# Minibinder design against a Dabb family protein from Actinomycetospora

Target: MSVTHVVTFTWVEGTTPETVENIRARLQGWIDRGEGLDGLTAWHGGSDLGLAAGNAAFGVSATCVDRAAYVRYRDHPEHRAIISEHIAPHIATRSAVQFEHAS

Starting binder: GFRLSIEEARRMTPEQRYEYARRTLEDYARAFRRGEEAGRRRFFEAARELMRLLAVDGDEDGANLNRFARFRREQLAEARRRR

Co-folded model of the target and the binder:
């Protein structure tokens, strides 16, 4: 059973578009290098498009072949560093879910 | 005080990290509510750095991040009503 992780954020007042673009680019750069991410099969992240009122500001979706691959993704040192140093300081709200599904 | 290093944070349990962060932000919130000079700026600066310290284990710290974000919103709302 594959595992998909989805997380959304809203940002604290004063968070700039440049800060958000740096977050996106750091995440994408990590994913593009791909070391230690065996079993990650899809990854997408970016800012909300503004197509509906009440949306979060930013989302990430990661699909893994199994729970072990998700744990490697979750606990990856570069992922933890990006979250701690670049994302967490700007979070106003955070919501996340992991669910199983067929490949 | 406010100077907790990343290494010290990693040695704490998740609950100890949260309690440290909560108590620390309360002090800044009190100063903000009293109208102290630069109180609003200092409150947000402290909250930002405490979020950094709370997230030392990344997504594993999600519950503490969620608790602290809610606490920060409550403290900010309180400070704005009293000013």
């Amino acid at each position: 059973m594959s595992v998909t992780h989805v997380v959304t954020f809203t940002w604290v007042e004063g968070t700039t578009p440049e800060t958000v673009e740096n977050i996106r680019a750091r995440l994408q750069g990590w994913i593009d290098r791909g070391e230690g991410l065996d079993g990650l099969t899809a990854w997408h992240g970016g800012s909300d498009l503004g197509l509906a009122a009440g949306n979060a500001a930013f989302g990430v979706s990661a699909t893994c072949v199994d729970r072990a691959a998700y744990v490697r993704y979750r606990d990856h040192p570069e992922h933890r560093a990006i979250i701690s140093e670049h994302i967490a300081p700007h979070i106003a709200t955070r919501s996340a879910v992991q669910f199983e599904h067929a490949s | 005080g406010f100077r907790l290093s990343i290494e010290e944070a990693r040695r704490m349990t998740p609950e100890q990290r949260y309690e440290y962060a909560r108590r620390t932000l309360e002090d800044y919130a009190r100063a903000f509510r009293r109208g102290e000079e630069a109180g609003r700026r200092r409150f947000f600066e402290a909250a930002r750095e405490l979020m950094r310290l709370l997230a030392v284990d990344g997504d594993e710290d999600g519950a503490n991040l969620n608790r602290f974000a809610r606490f920060r919103r409550e403290q900010l709302a309180e400070a704005r009503r009293r000013r």

All structures and binding changes here are computed, not measured, and reflect how a prediction model rates each variant's interface.

## 1. V56P

Binder V56, in helix 3, only grazes target R80 and S84. With V56P, the binder is predicted to bind far less tightly. No reliable pose emerges, perhaps because proline disrupts the helix.

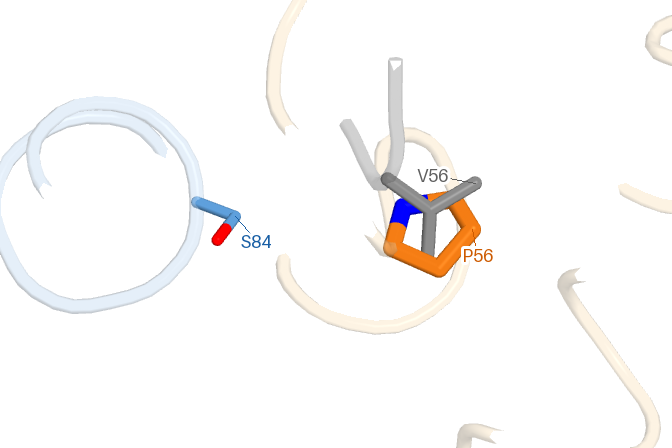
V56P near target S84, with the old side chain gray, the new one orange and target residues blue. Dashes in these pictures mark polar contacts in a single prediction; some don't hold up in repeat predictions, and the text doesn't count them.

## 2. A55E, D57H, E60S, N66S

Binder A55 rests against target S84, and E60 against target R74, near D75. Binder D57 and N66 brush target R80 and R94, respectively. The mutations probably impair predicted binding severely. The binder's placement becomes uncertain, and no single mutation can be blamed.

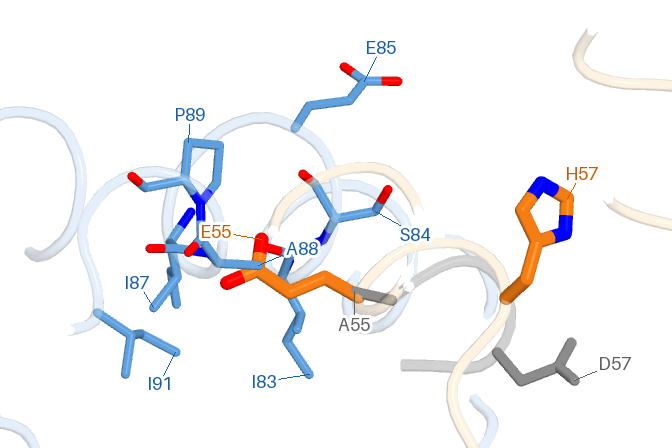
A55E and D57H laid onto the earlier pose, near target S84, E85 and A88.

## 3. R40K, A55N, G58E, N66W

Binder R40 forms a salt bridge with target E13, and the loop residue G58 skims target R80 and I83. A55 and N66 change too. This set greatly weakens predicted binding, leaving no dependable pose. Three side chains grow, so crowding is one possibility.

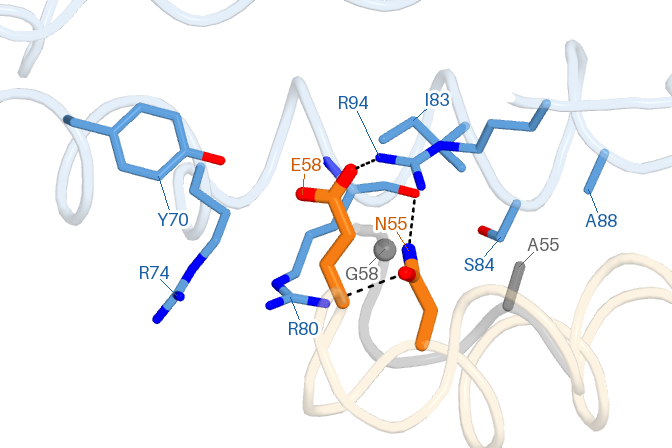
A55N and G58E near target R80, I83 and S84.

## 4. A38E, D59W, E60D, R72F

In binder helix 4, D59 pairs with target R94, E60 meets target R74, and R72 hydrogen-bonds to the target's I91 backbone. Binder A38 has no steady contact. With these mutations, modelled binding is far weaker. The pose is unresolved, though aromatic rings are unlikely to replace the polar bonds of D59 and R72.

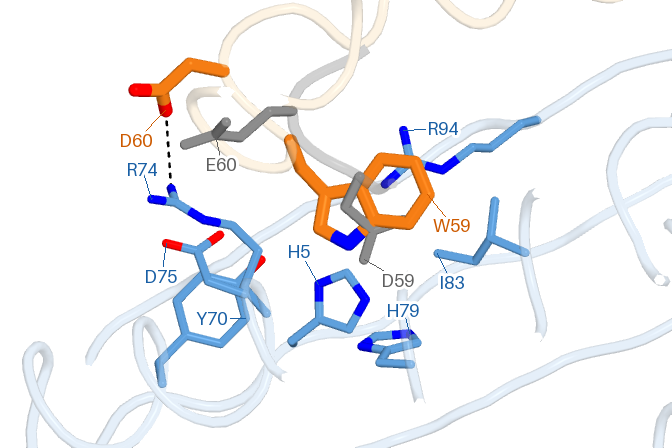
D59W and E60D near target R74, D75 and R94.

## 5. R48M, A55I, D59L, R73H

Binder R48 lies against target P89, and R73 hydrogen-bonds to the target's A92 backbone. A55 and D59 are the binder's contacts with target S84 and R94. The combination probably impairs predicted binding badly. No trustworthy pose results; removing the acid that faces target R94 may contribute.

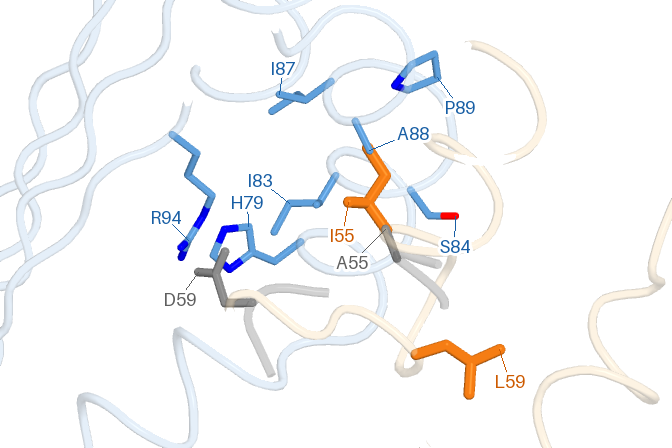
A55I and D59L laid onto the earlier pose, near target S84 and R94.

## 6. R40L, M51Y, D57S, R80V

Binder R40 and R80 both form salt bridges with target E13. Binder M51 covers target A88 and I91, while D57 is peripheral. These mutations sharply weaken predicted binding, and the binder has no clear placement. Losing both partners for target E13 could matter, as could the rigid tyrosine.

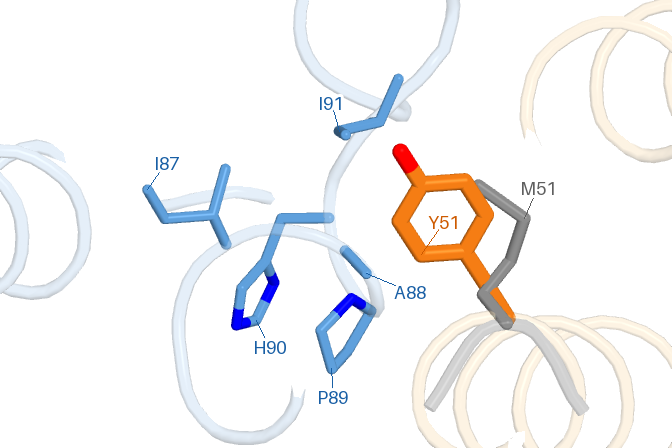
M51Y laid onto the earlier pose, near target A88, P89 and I91.

## 7. V56Q, N66W

Binder V56 has slight contact with target R80 and S84, as N66 does with target R94. With this pair, the binder is expected to bind far less tightly. The pose is unreliable, and such light original contacts do not explain the loss.

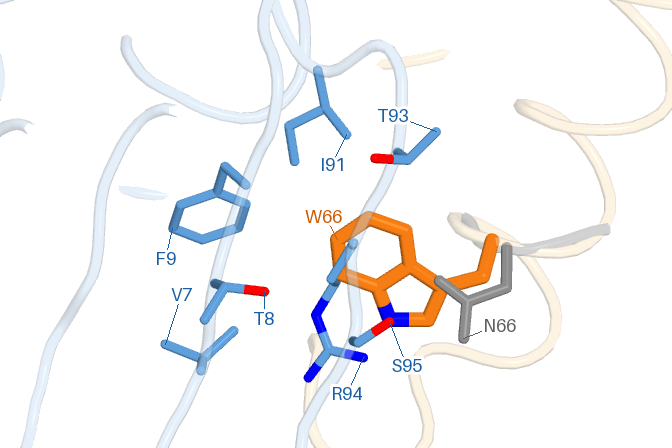
N66W laid onto the earlier pose, near target T93, R94 and S95.

## 8. R48H, N66E

Binder R48 leans on target P89, and N66 just reaches target R94. The pair probably impairs predicted binding heavily. An acid near target R94 might seem suitable, but without a credible pose the effects of the two mutations remain unclear.

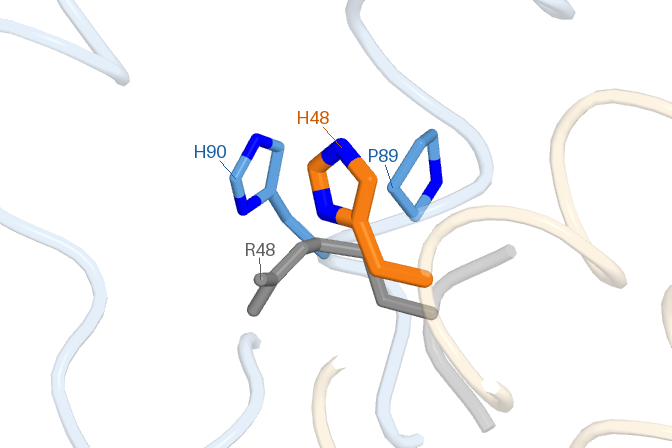
R48H near target P89 and H90.

## 9. R52M, D59S, E60T, R72K

Binder R52 contacts target S84, E85 and P89, while D59, E60 and R72 engage target R94, R74 and I91, respectively. This set weakens predicted binding, so the starting design remains the running best.

Binder M52 retains the same neighbors, and T60 still meets target R74. However, S59 trades a salt bridge for a backbone hydrogen bond, K72 only brushes target V12, and R40 loses target E13. The weaker polar network may account for the decline.

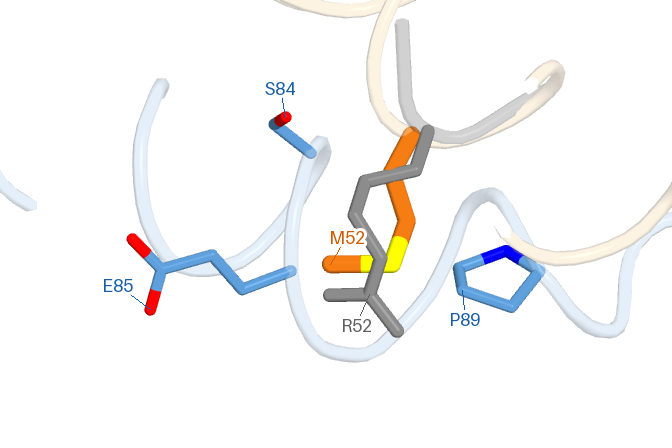
R52M near target S84, E85 and P89.

## 10. D57N, D59E

Binder D57 grazes target R80, and D59 forms the salt bridge with target R94. With both mutations, the binder is predicted to bind more tightly, and this candidate becomes the running best.

Binder E59 keeps the bridge and also lies against target R74, H79 and I83, while N57 stays peripheral. Binder N66 gains a hydrogen bond to the target's R94 backbone, though R40 loses its salt bridge. Glutamate's extra reach is a plausible cause, but this pair does not isolate it.

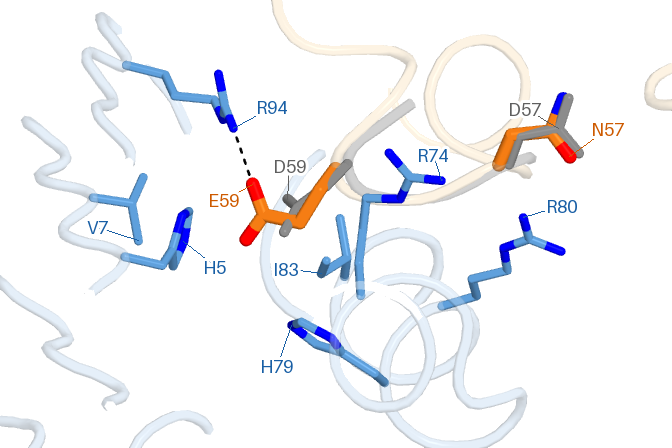
D59E and D57N near target R74, H79, R80, I83 and R94.

## 11. R72Y

Binder R72 hydrogen-bonds to the target's I91 backbone. R72Y probably impairs predicted binding and is dropped. The tyrosine finds no steady partner, and binder M51 also loses target I91. Arginine's long, flexible hydrogen-bond donor seems better suited to reaching that backbone.

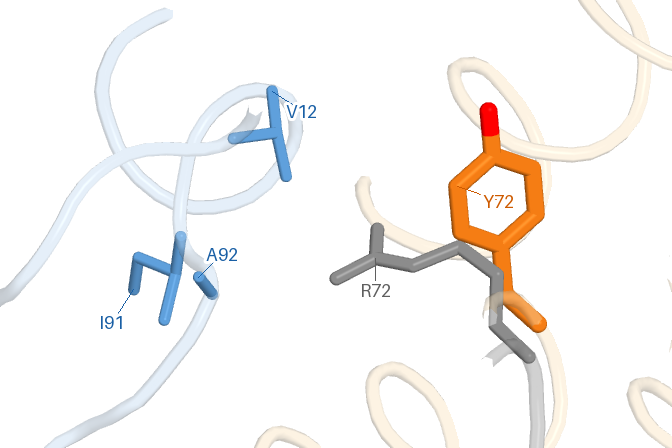
R72Y near target V12, I91 and A92.

## 12. R52K, E59R

Binder R52 touches target S84 and E85, while E59 pairs with target R94 and contacts R74, H79 and I83. The mutations weaken predicted binding and are not kept.

Binder K52 gains a salt bridge with target E85, but R59 loses the one with target R94 and brings positive charge beside target R74. Binder E60 also loses its hold on that arginine. Repulsion likely outweighs the new bridge.

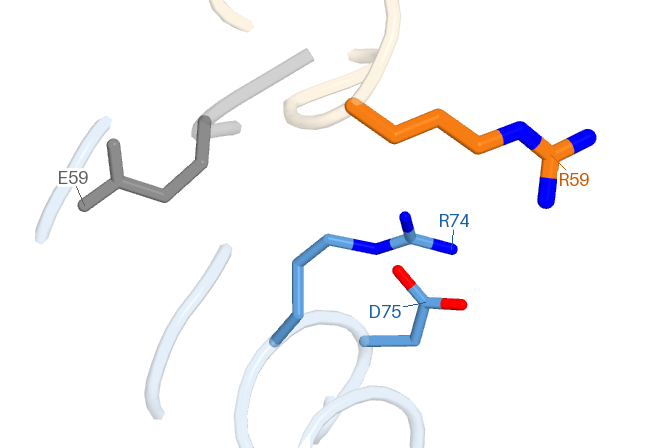
E59R near target R74 and D75, with the old binder laid onto the new pose.

## 13. L65M

Binder L65, in helix 4, only skims target A88, I91 and R94. With L65M, modelled binding is tighter, giving a new running best.

The methionine settles against target I83, A88 and R94, probably because its longer, unbranched chain reaches surface that leucine cannot. Binder A69 gains contact with target A92, and M51 shifts from target I91 to P89.

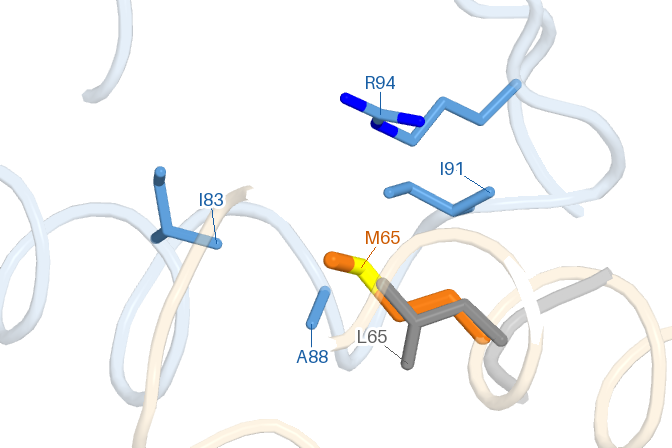
L65M near target I83, A88, I91 and R94.

## 14. F32Y

Binder F32, in helix 2, has no steady target contact. F32Y probably makes no real difference to predicted binding, and the running best stands. The tyrosine also stays clear of the target, leaving its added hydroxyl no partner there.

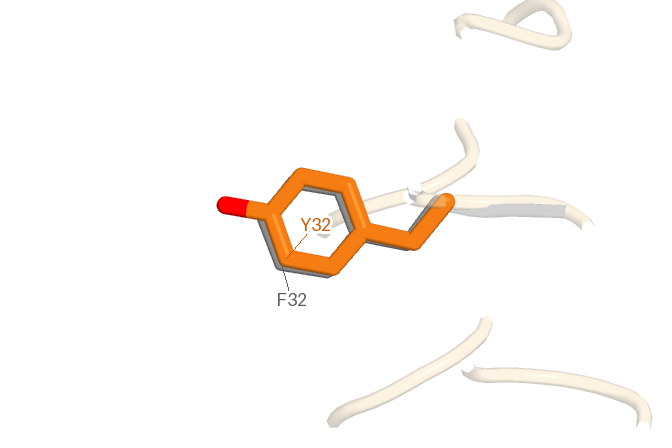
F32Y, with no target residue close enough to be drawn.

## 15. M12W, F32Y, A38D, R40E

None of these binder residues steadily touches the target in the running best: M12 and A38 are in loops, F32 in helix 2 and R40 in helix 3. Together the mutations improve predicted binding, and all four are carried forward.

Only E40 approaches the target, placing a like charge near its E13. Elsewhere, binder F44 gains contact with target E13, and R72 with target V12. The benefit may be an indirect adjustment of the pose. F32Y was neutral alone, and no single mutation can be credited.

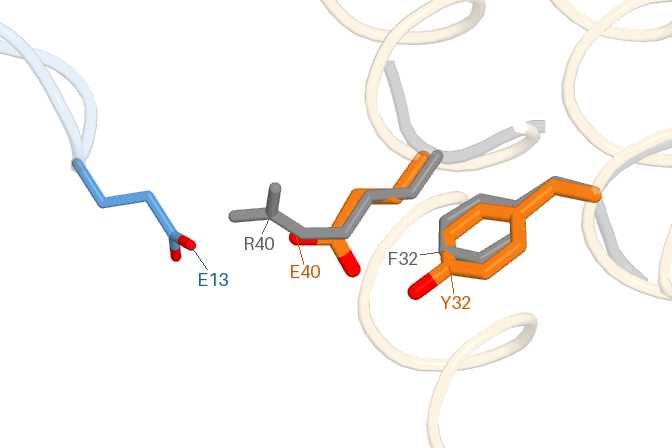
R40E and F32Y, with target E13 drawn.

## 16. E60W

Binder E60 now forms salt bridges with target R74 and R80, despite the nearby D75. With E60W, the binder is predicted to bind far less tightly, and the candidate is rejected.

The tryptophan contacts target F9, I83, I91 and R94, but both bridges disappear, and binder E59 loses target H5 and R74. The new hydrophobic contact apparently cannot make up for the disrupted polar network.

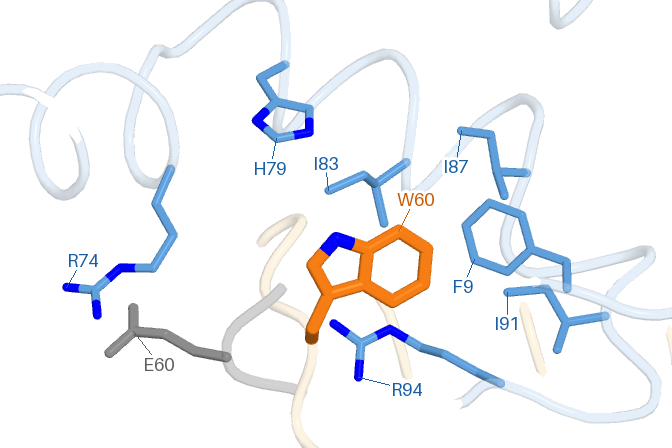
E60W near target F9, R74, I83, I91 and R94.

## 17. E59D

Binder E59 hydrogen-bonds to target H5, lies against R74, H79 and I83, and pairs with R94. E59D probably impairs predicted binding, so glutamate stays.

Aspartate keeps only the salt bridge, while binder N66 and A69 lose target R94 and A92. Since the charge is unchanged, length appears to matter, supporting D59E as a source of the gain in candidate 10.

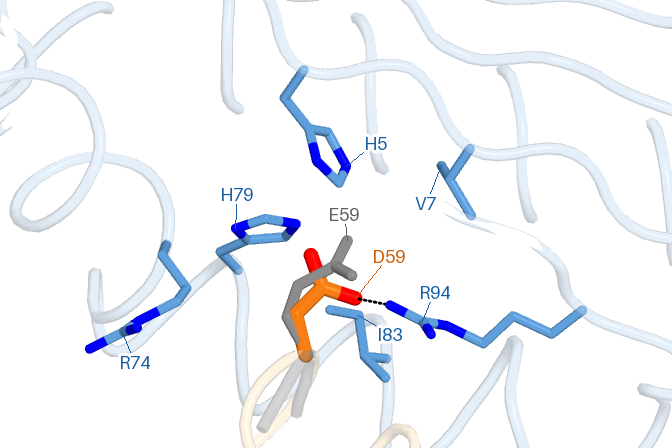
E59D near target H5, R74, H79, I83 and R94.

## 18. E59L, N66Q, R72L, R73M

Binder E59 pairs with target R94, while N66, R72 and R73 hydrogen-bond to the target backbone at R94, I91 and A92, respectively. This set drastically weakens predicted binding and is discarded. No convincing pose remains, plausibly because three polar side chains become hydrophobic at once.

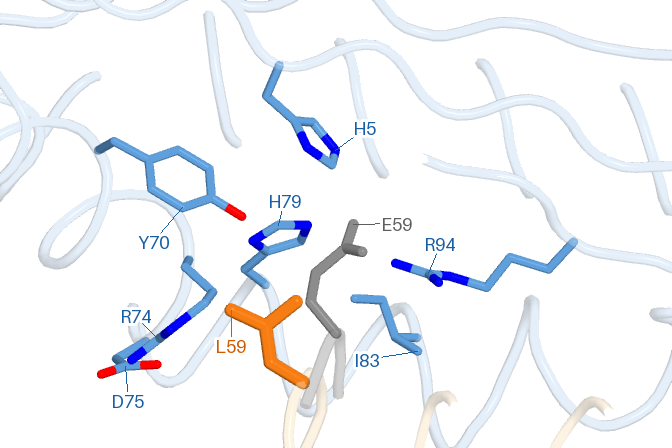
E59L laid onto the earlier pose, near target R74, H79 and R94.

## 19. R52I

Binder R52 lies along target S84 and E85. With R52I, modelled binding is weaker, and arginine is retained.

Isoleucine keeps both contacts, adds target P89 and hydrogen-bonds through its backbone to target S84. However, binder F44 loses target E13, and E59 loses target H5. The local contacts do not explain the decline; a shifted pose might.

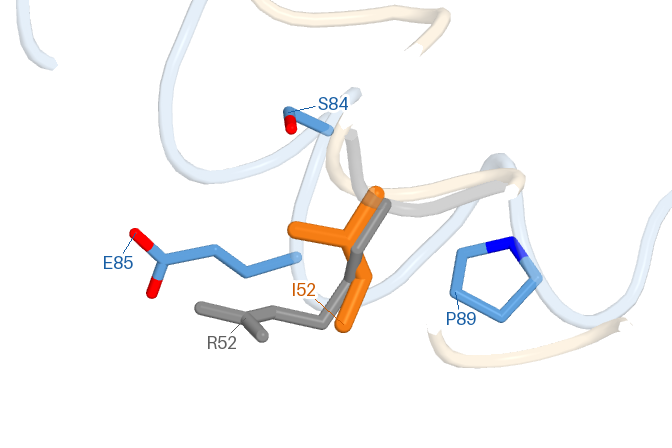
R52I near target S84, E85 and P89.

## The best design

Candidate 15 is the best overall, carrying M12W, F32Y, A38D, R40E, D57N, D59E and L65M. Its predicted binding is far better than the starting design's, and its interface is modelled with confidence.

Final binder: GFRLSIEEARRWTPEQRYEYARRTLEDYARAYRRGEEDGERRFFEAARELMRLLAVNGEEDGANMNRFARFRREQLAEARRRR

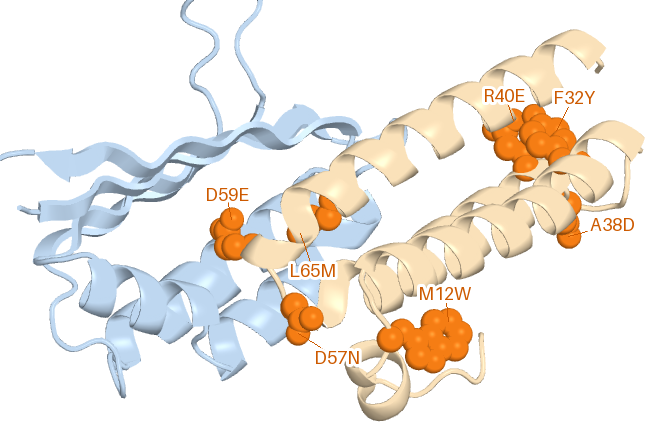
The final complex, with the target pale blue, the binder pale orange and side chains that differ from the start as orange spheres.

## What this target wants

The predictions favor glutamates at binder positions 59 and 60, facing target R74, R80 and R94. Position 59 appears to need length as well as charge, to reach target H5, H79 and I83. At binder position 65, they favor flexible, hydrophobic methionine against target I83 and A88.

The favored design also uses hydrogen-bond donors N66, R72 and R73 along the target's I91–R94 backbone. Binder R48, M51, R52 and the small A55 cover the target's helical surface from S84 to P89, while binder F44 and R80 meet target E13. Of these positions, only 52 and 72 were changed alone, and arginine was preferred at both.

The predictions argue against proline at binder position 56, isoleucine at 52, a shorter acid at 59, tryptophan at 60 and tyrosine at 72. With less certainty, they also disfavor positive charge at 59 and replacing several polar contacts at once, even where the new side chains offer more hydrophobic surface.